Minibinder edits against a mycobacterial Imm61 family immunity protein

Target (Imm61 family immunity protein from Mycobacterium, possibly a single domain): MPQLCSSAIGLSSESRGWAQAANYTWTNDEAGNLVLSSAVGGSTRYYIRARGRYRIELRESFAPHQSSRLKLFVSDAGVLERHLISLLGEEIREDLDLPYLDLAFAESDLADGFALDDYVNGHRVLRLNDVGPVAAAPDRQLSLVTLVPLSHFLSWTVADLKRSFLSLTGAPVLRGRFYAPAPPPRWLAAPE

Starting minibinder, 91 residues: MKSLEILELIIIIEEIEEFIEKAKSQNTMDIAKDFYEIVEKHKDSPVGEELESYYYSAMELARYGAKRSSLIKLLRALKQLIKEILEELKA

The predicted pose of the binder on its target:
């Protein structure tokens, strides 16, 4: 099933360009997973695997033979894409010596229209009201660091997120030290 | 007794906050090694086990070549955890 696995998870050309800017290349492994590998001889790899039509898994390893660890489950490729833009965007900022972007992640910082489930069974679930689960992340505290900013990113285009991660201050996604207001992501509410 | 524990947690939060700002310009191994000083200083505090656990996580990230942002996220998560414990202790 390598063609089906390869065609089932696609990154936009914008995401592939962003990965290149972060010094990553990508291939498919023998199981059809999408693999992002550091192009500068680094050890970091990201693995993207379709687990079903509406379940996509992001995993990470720091060495070629190290067992990967789960970073994120998502319900939609667009959710994963926005997370990847932020994840690689932080690496780009580090490479460009831009200031660290202090993204708020307390439960009270969660975007309007979202809810967080309690941490149970090793993970926390981010829900969009009237839609259901959109992402899940492991670890009691780090799941908040991942999911709370993601709840804001989902209301922005990939282009706006890229602009945010290249700006000194994080605009337009950030306004000062706070997330700029944005309507809930209507694109997640559409059935198809 | 609670007063002393509360004061110690406030001090730890301030030390971690100052450390995070310095860490934004350090490499990951230096971050992990320097973090140990805070962990050892406060190992007998009400959050000593949490400090030790986060230290082992920080060292793992540094040994495996994680980017600085990964360590900073870990430290910010630790600061938030200690703030939550402090608020529970005050209640």
């Amino acid at each position: 099933m390598p063609q089906l696995c390869s065609s089932a998870i696609g990154l936009s050309s914008e995401s592939r360009g962003w990965a290149q800017a972060a010094n990553y290349t990508w291939t498919n492994d023998e199981a059809g997973n999408l693999v992002l590998s550091s192009a500068v001889g680094g050890s970091t790899r990201y693995y993207i695997r379709a687990r079903g039509r509406y379940r996509i898994e992001l995993r990470e390893s720091f060495a070629p033979h190290q067992s990967s660890r789960l970073k994120l489950f998502v319900s939609d490729a667009g959710v994963l894409e926005r997370h990847l833009i932020s994840l690689l965007g932080e690496e780009i900022r580090e490479d460009l010596d831009l200031p660290y972007l202090d993204l708020a992640f307390a439960e009270s910082d969660l975007a309007d229209g979202f809810a967080l489930d309690d941490y149970v069974n090793g993970h926390r679930v981010l829900r969009l009201n009237d839609v259901g689960p959109v992402a899940a992340a492991p670890d009691r505290q780090l799941s908040l660091v991942t999911l709370v900013p993601l709840s804001h990113f989902l209301s922005w285009t990939v282009a706006d997120l890229k602009r945010s991660f290249l700006s000194l201050t994080g605009a337009p996604v950030l306004r000062g030290r706070f997330y700029a207001p944005a309507p809930p992501p209507r694109w997640l509410a559409a059935p198809e | 007794m609670k007063s002393l524990e509360i004061l110690e947690l406030i001090i730890i939060i301030e030390e971690i906050e100052e450390f995070i700002e310095k860490a934004k310009s350090q490499n990951t191994m230096d971050i992990a090694k320097d973090f140990y000083e805070i962990v050892e200083k406060h190992k007998d505090s009400p959050v000593g086990e949490e400090l030790e656990s986060y230290y082992y996580s920080a060292m793992e990230l540094a040994r495996y070549g994680a980017k600085r942002s990964s360590l900073i996220k870990l430290l910010r998560a630790l600061k938030q955890l200690i703030k939550e414990i402090l608020e529970e202790l005050k209640a």

The site combined a helical stretch of the target carrying acidic Glu90, Glu91, Glu94 and Asp95, a second running from Gln141 to Val145, and loops bearing Phe62, Tyr100, Asp102 and Phe105. The binder met it mainly with helix 4, helped by the end of helix 3, the loop between them and Lys24 of helix 1. Nothing here was measured experimentally; all structures and binding effects were computed.

Each mutant was made from, and compared with, the best design so far, called the reference. Edits always refer to binder positions.

The first mutant, R76K in helix 4, came out ahead of the starting design in the prediction. Arg76 had lain against the target's Tyr100 and Phe105, with a salt bridge to Asp102 and a hydrogen bond to the backbone of Leu103. Lysine gave up those polar links, hydrogen-bonded to Tyr100 and stayed against Phe105, while binder Gln80 moved from Phe105 to Gln141 and Leu144. The slimmer side chain may have let the helix settle better. R76K was carried forward.

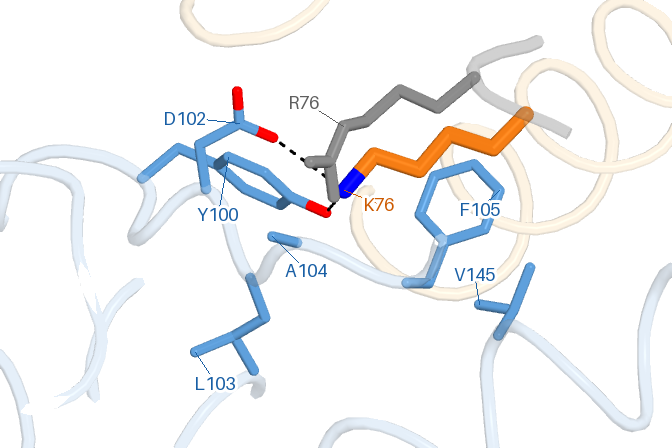
R76K near the target's Tyr100, Asp102, Leu103 and Phe105, with the old side chain gray, the new one orange and target residues blue. Throughout, dashed lines are the polar contacts of just the one model drawn; the text follows the consensus of the predictions, so the two can differ.

With L61Y in helix 3, the modelled interaction got weaker. Tyrosine touched the target's Phe62 as leucine had, but nearby binder Tyr64 lost its backbone hydrogen bond to the target's Ser43 and its contact with Pro64, and binder Lys67 left Glu94. The larger ring probably displaced the end of the helix.

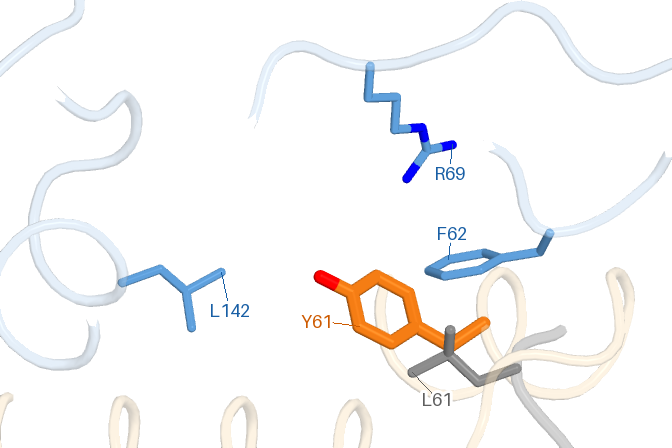
L61Y with the target's Phe62, Arg69 and Leu142.

L61I left predicted affinity about where it was. Isoleucine kept the contact with the target's Phe62, suggesting that either aliphatic side chain of this size fitted. The reference retained leucine.

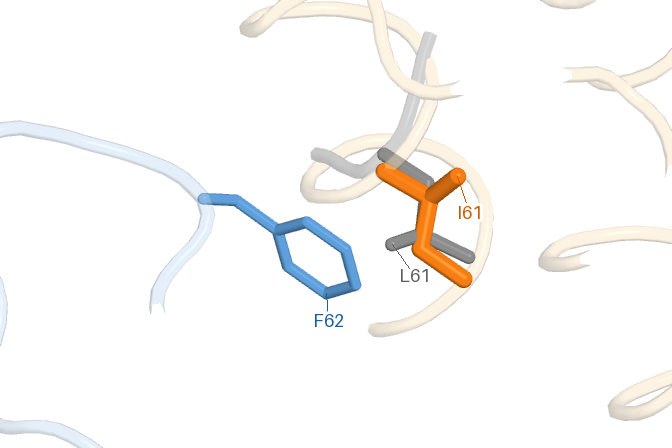
L61I beside the target's Phe62.

Q80L, in helix 4, was favored by the calculation. Glutamine had rested against the target's Gln141 and Leu144; leucine held both and also reached Phe105, and binder Lys76 gained contact with Val145. A nonpolar side chain plausibly suited this largely hydrophobic patch better than an amide, which is costly to bury without a hydrogen-bond partner. The reference became R76K/Q80L.

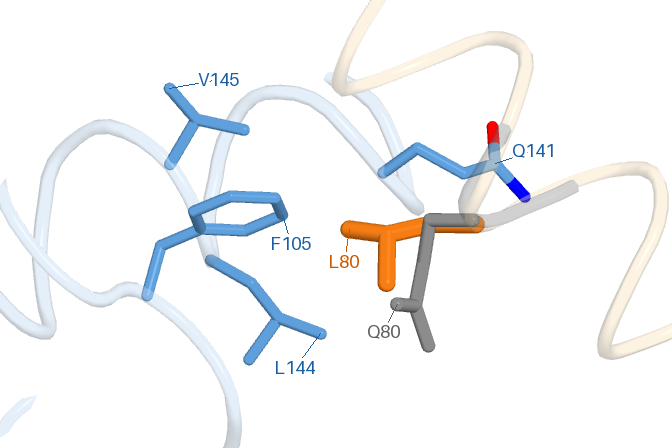
Q80L among the target's Phe105, Gln141, Leu144 and Val145.

The double mutant E21Q/E84D made no real difference to the prediction and was not kept. In helix 1, Glu21 had sat near the target's like-charged Asp102, whereas glutamine had no lasting contact. In helix 4, Asp84 preserved the hydrogen bond that Glu84 had made to the target's Gln141. Removing the apparent repulsion brought no net benefit in this pairing.

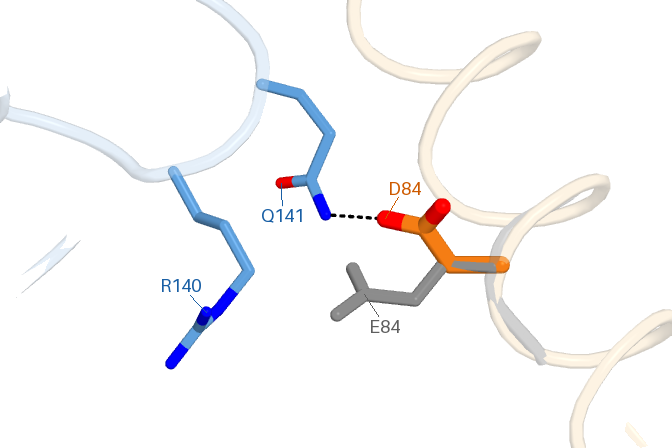
E84D with the target's Arg140 and Gln141.

For S57Y in helix 3, the modelled interaction was essentially unchanged. Serine had made no persistent contact, while tyrosine reached the target's Phe62 and hydrogen-bonded to its Arg69. Binder Glu60 also met Phe62. These additions did not translate into a gain, and serine stayed.

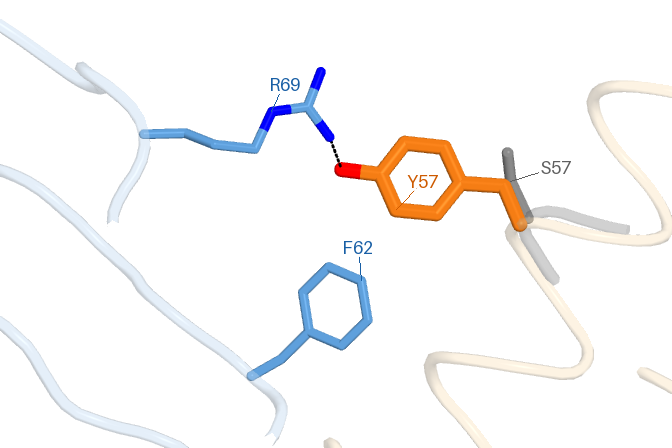
S57Y with the target's Phe62 and Arg69.

Predicted affinity fell sharply with K79R/L80Y, both in helix 4. Arginine at 79 only grazed the target's Phe105, as lysine had. Tyrosine at 80 kept Gln141 and Leu144 but lost Phe105, and binder Lys76 lost Val145, undoing the contacts that had arrived with Leu80. A ring too bulky for the patch was a likely explanation, though the two edits were not tested separately.

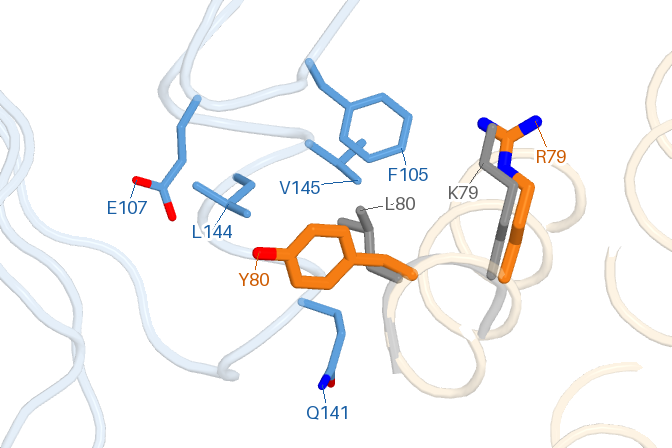
L80Y and K79R near the target's Phe105, Glu107, Gln141, Leu144 and Val145.

K73H, in helix 4, came out far behind in the prediction. Lys73 had formed a salt bridge with the target's Glu90 and leaned on Val145. Histidine is shorter and mostly uncharged, but the mutant could not be placed reliably on the target, so no new contacts were available to explain the drop.

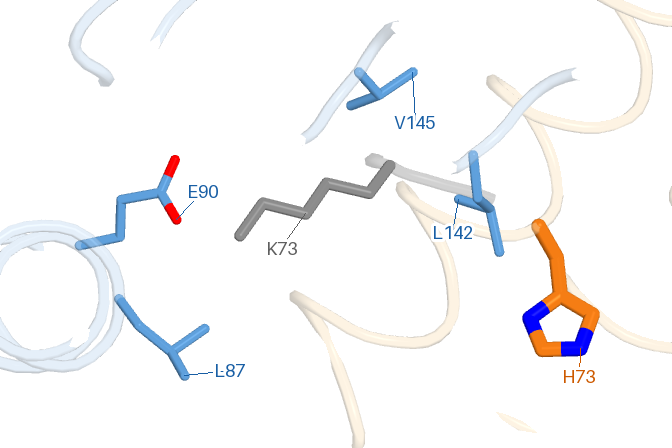
K73H laid onto the reference's pose, with the target's Leu87, Glu90, Leu142 and Val145.

The calculation strongly disfavored A66N/E84W. Ala66, in the loop before helix 4, had touched the target's Phe62, and Glu84 had hydrogen-bonded to Gln141. This mutant also lacked a trustworthy binding position. Crowding at the loop or loss of the polar partner for Gln141 could have contributed, and neither edit could be singled out.

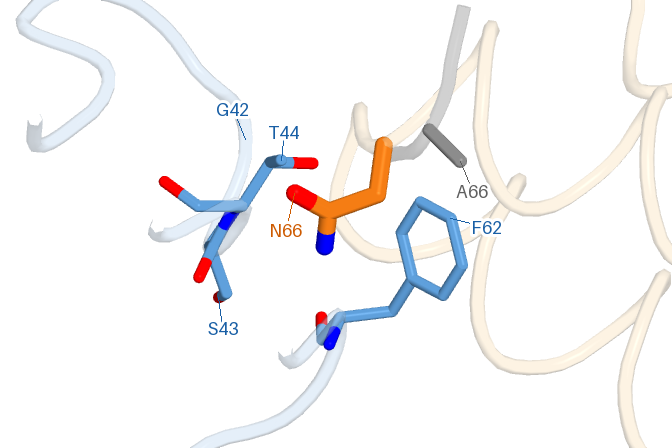
A66N laid onto the reference's pose, beside the target's Gly42, Ser43, Thr44 and Phe62.

E84I weakened the modelled interaction. Isoleucine could not replace glutamate's hydrogen bond to the target's Gln141 and only brushed that residue. Although binder Glu60 gained a hydrogen bond to the target's Gln66, the net loss suggested that position 84 needed a polar partner for the Gln141 amide.

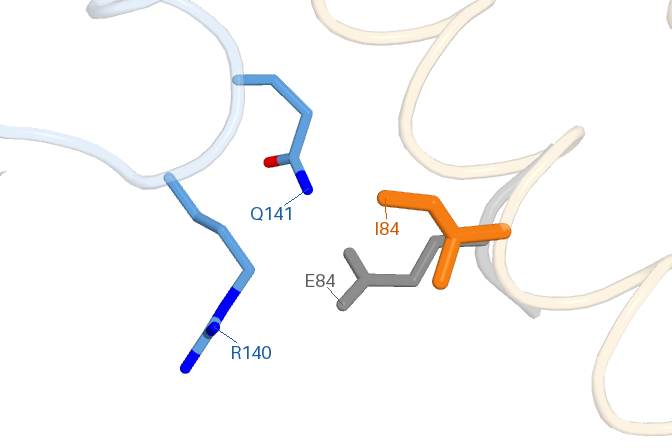
E84I with the target's Arg140 and Gln141.

L80I came out level with the reference in the prediction. Isoleucine covered the target's Phe105, Gln141 and Leu144 just as leucine did, so the patch seemed indifferent to where the side chain branched. Leucine was retained.

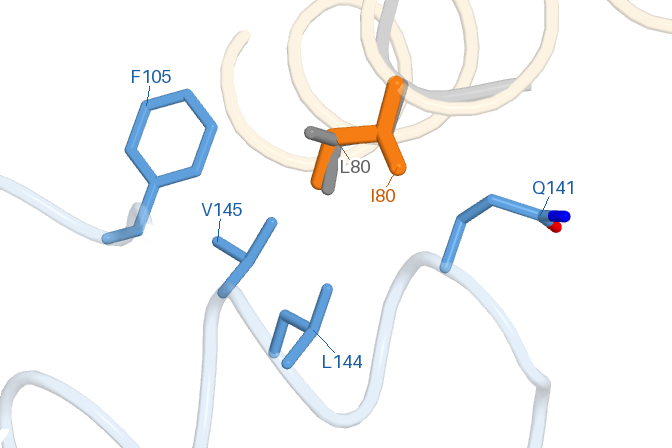
L80I among the target's Phe105, Gln141, Leu144 and Val145.

With F19L/E84D, predicted affinity rose. Neither phenylalanine nor leucine at 19, in helix 1, had a steady contact with the target, and Asp84 maintained the hydrogen bond to Gln141. Elsewhere, binder Glu60 gained a hydrogen bond to the target's Gln66, and binder Arg68 a salt bridge to Glu94. E84D had given no gain alongside E21Q, so an indirect effect of Leu19 on the binder's own packing was possible, but neither edit was tested alone. Both were carried forward, making the reference F19L/R76K/Q80L/E84D.

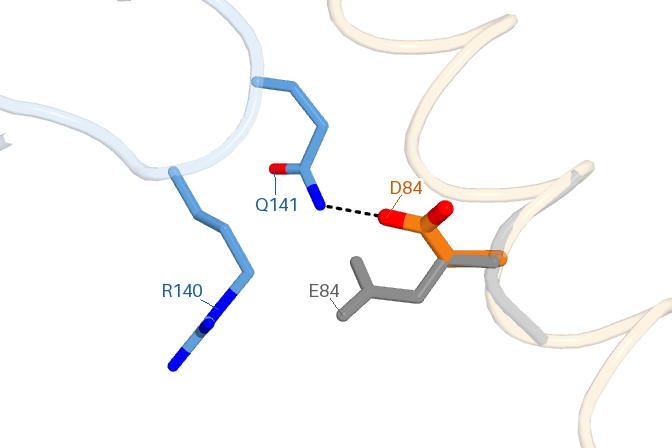
E84D, from the F19L/E84D mutant, with the target's Arg140 and Gln141.

K73H was tried again on this reference, and the prediction hardly moved. Histidine replaced the salt bridge to the target's Glu90 with a hydrogen bond, kept Val145, and removed the closeness of Lys73 to the target's like-charged Lys71. These effects may have balanced, though they did not explain the large loss on the earlier background. A positive charge here was evidently not always required. Lysine stayed.

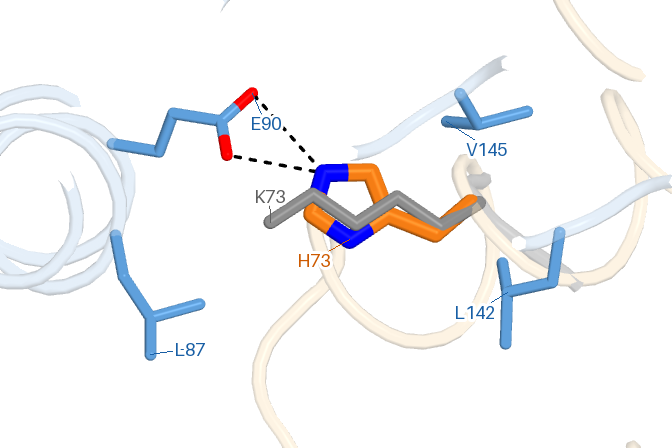
K73H with the target's Leu87, Glu90, Leu142 and Val145.

R68Y, at the start of helix 4, was disfavored by the calculation. Tyrosine preserved the backbone hydrogen bond and packing with the target's Glu94 and added contact with Tyr100, but it could not form arginine's salt bridge to Glu94. Against this acidic stretch, charge appeared to be worth more than an extra aromatic contact.

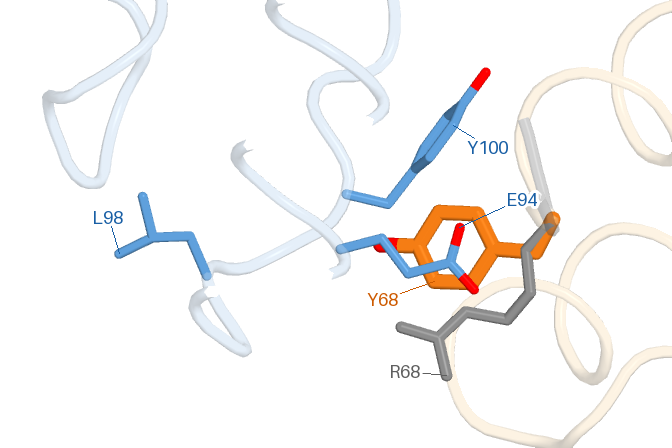
R68Y with the target's Glu94, Leu98 and Tyr100.

The modelled interaction held about steady with Y64A in helix 3. Tyrosine had lain against the target's Ser43, Ala63 and Pro64; alanine touched Phe62 instead and kept the backbone-to-backbone hydrogen bond with Ser43. Binder Ala66 and Ser70 lost Phe62, while binder Glu60 gained it, along with a salt bridge to the target's Arg69. The ring seemed dispensable, perhaps because the backbone bond survived and neighbors compensated. The edit was not adopted.

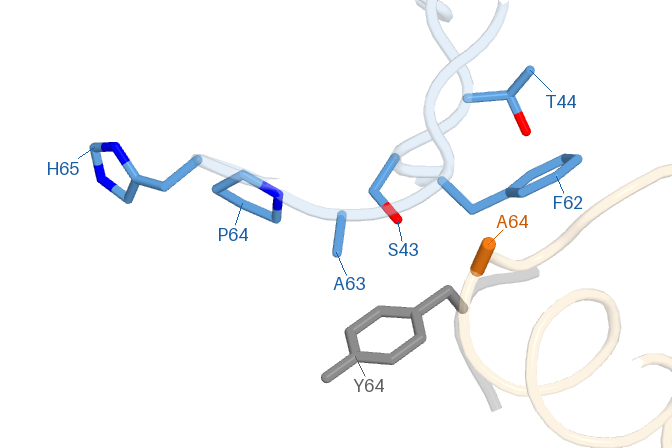
Y64A near the target's Ser43, Phe62, Ala63 and Pro64.

E17K in helix 1 had no appreciable effect on predicted affinity and was set aside. Neither side chain engaged the target consistently, which fitted a charge reversal outside the interface.

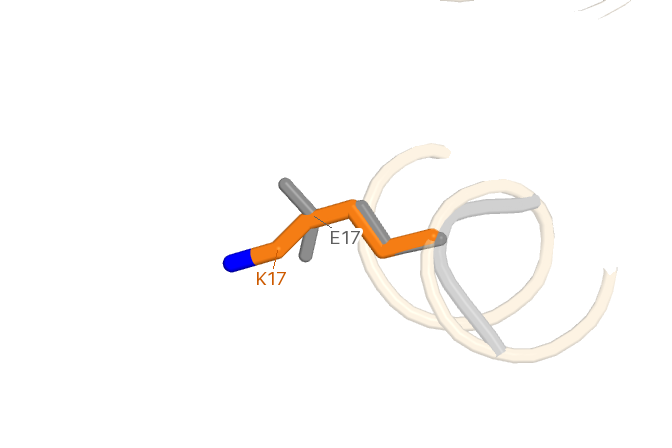
E17K, with no target residue near enough to be drawn.

S57Y, repeated on the newer reference, again came out even in the prediction. Where serine had made no regular contact, tyrosine lay against the target's Phe62 and Arg69 and hydrogen-bonded to the latter. As before, widening this edge of the interface brought no advantage.

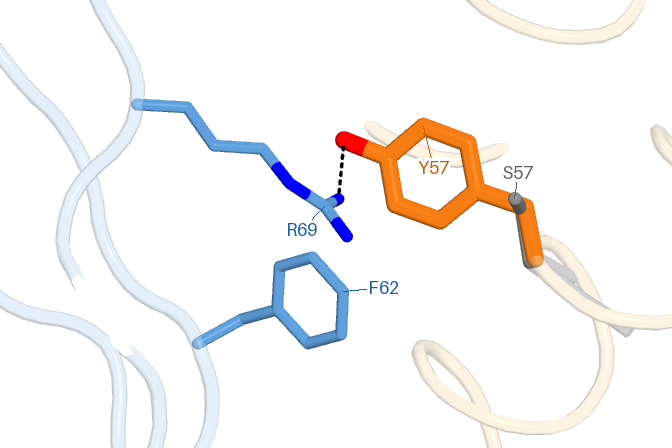
S57Y on the newer reference, with the target's Phe62 and Arg69.

The best design overall was F19L/R76K/Q80L/E84D, which came out far ahead of the start in the prediction and had a confidently modelled interface.

Final sequence: MKSLEILELIIIIEEIEELIEKAKSQNTMDIAKDFYEIVEKHKDSPVGEELESYYYSAMELARYGAKRSSLIKLLKALKLLIKDILEELKA

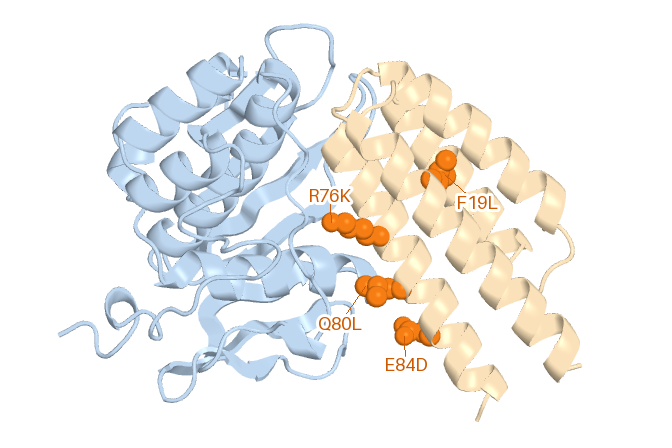
The final complex, with the target pale blue, the binder pale orange and side chains that differ from the start as orange spheres.

The predictions favored a binder whose helix 4 carried the interface: lysine rather than arginine at 76, against the target's Tyr100 and Phe105; leucine or isoleucine at 80, against Phe105, Gln141 and Leu144; and aspartate or glutamate at 84 to hydrogen-bond with Gln141. Facing the acidic stretch, they favored arginine at 68 for Glu94, and lysine at 73 was a safer partner for Glu90 than histidine. Binder Lys67 and Lys24, paired with the target's Asp95 and Asp102, were never varied. Near the target's Phe62, leucine or isoleucine suited position 61, and position 64 seemed to contribute mainly through its backbone. The calculation disfavored tyrosine at 61 or 68, isoleucine at 84, and the pairs K79R/L80Y and A66N/E84W, and it gave no reward for extra contacts from position 57.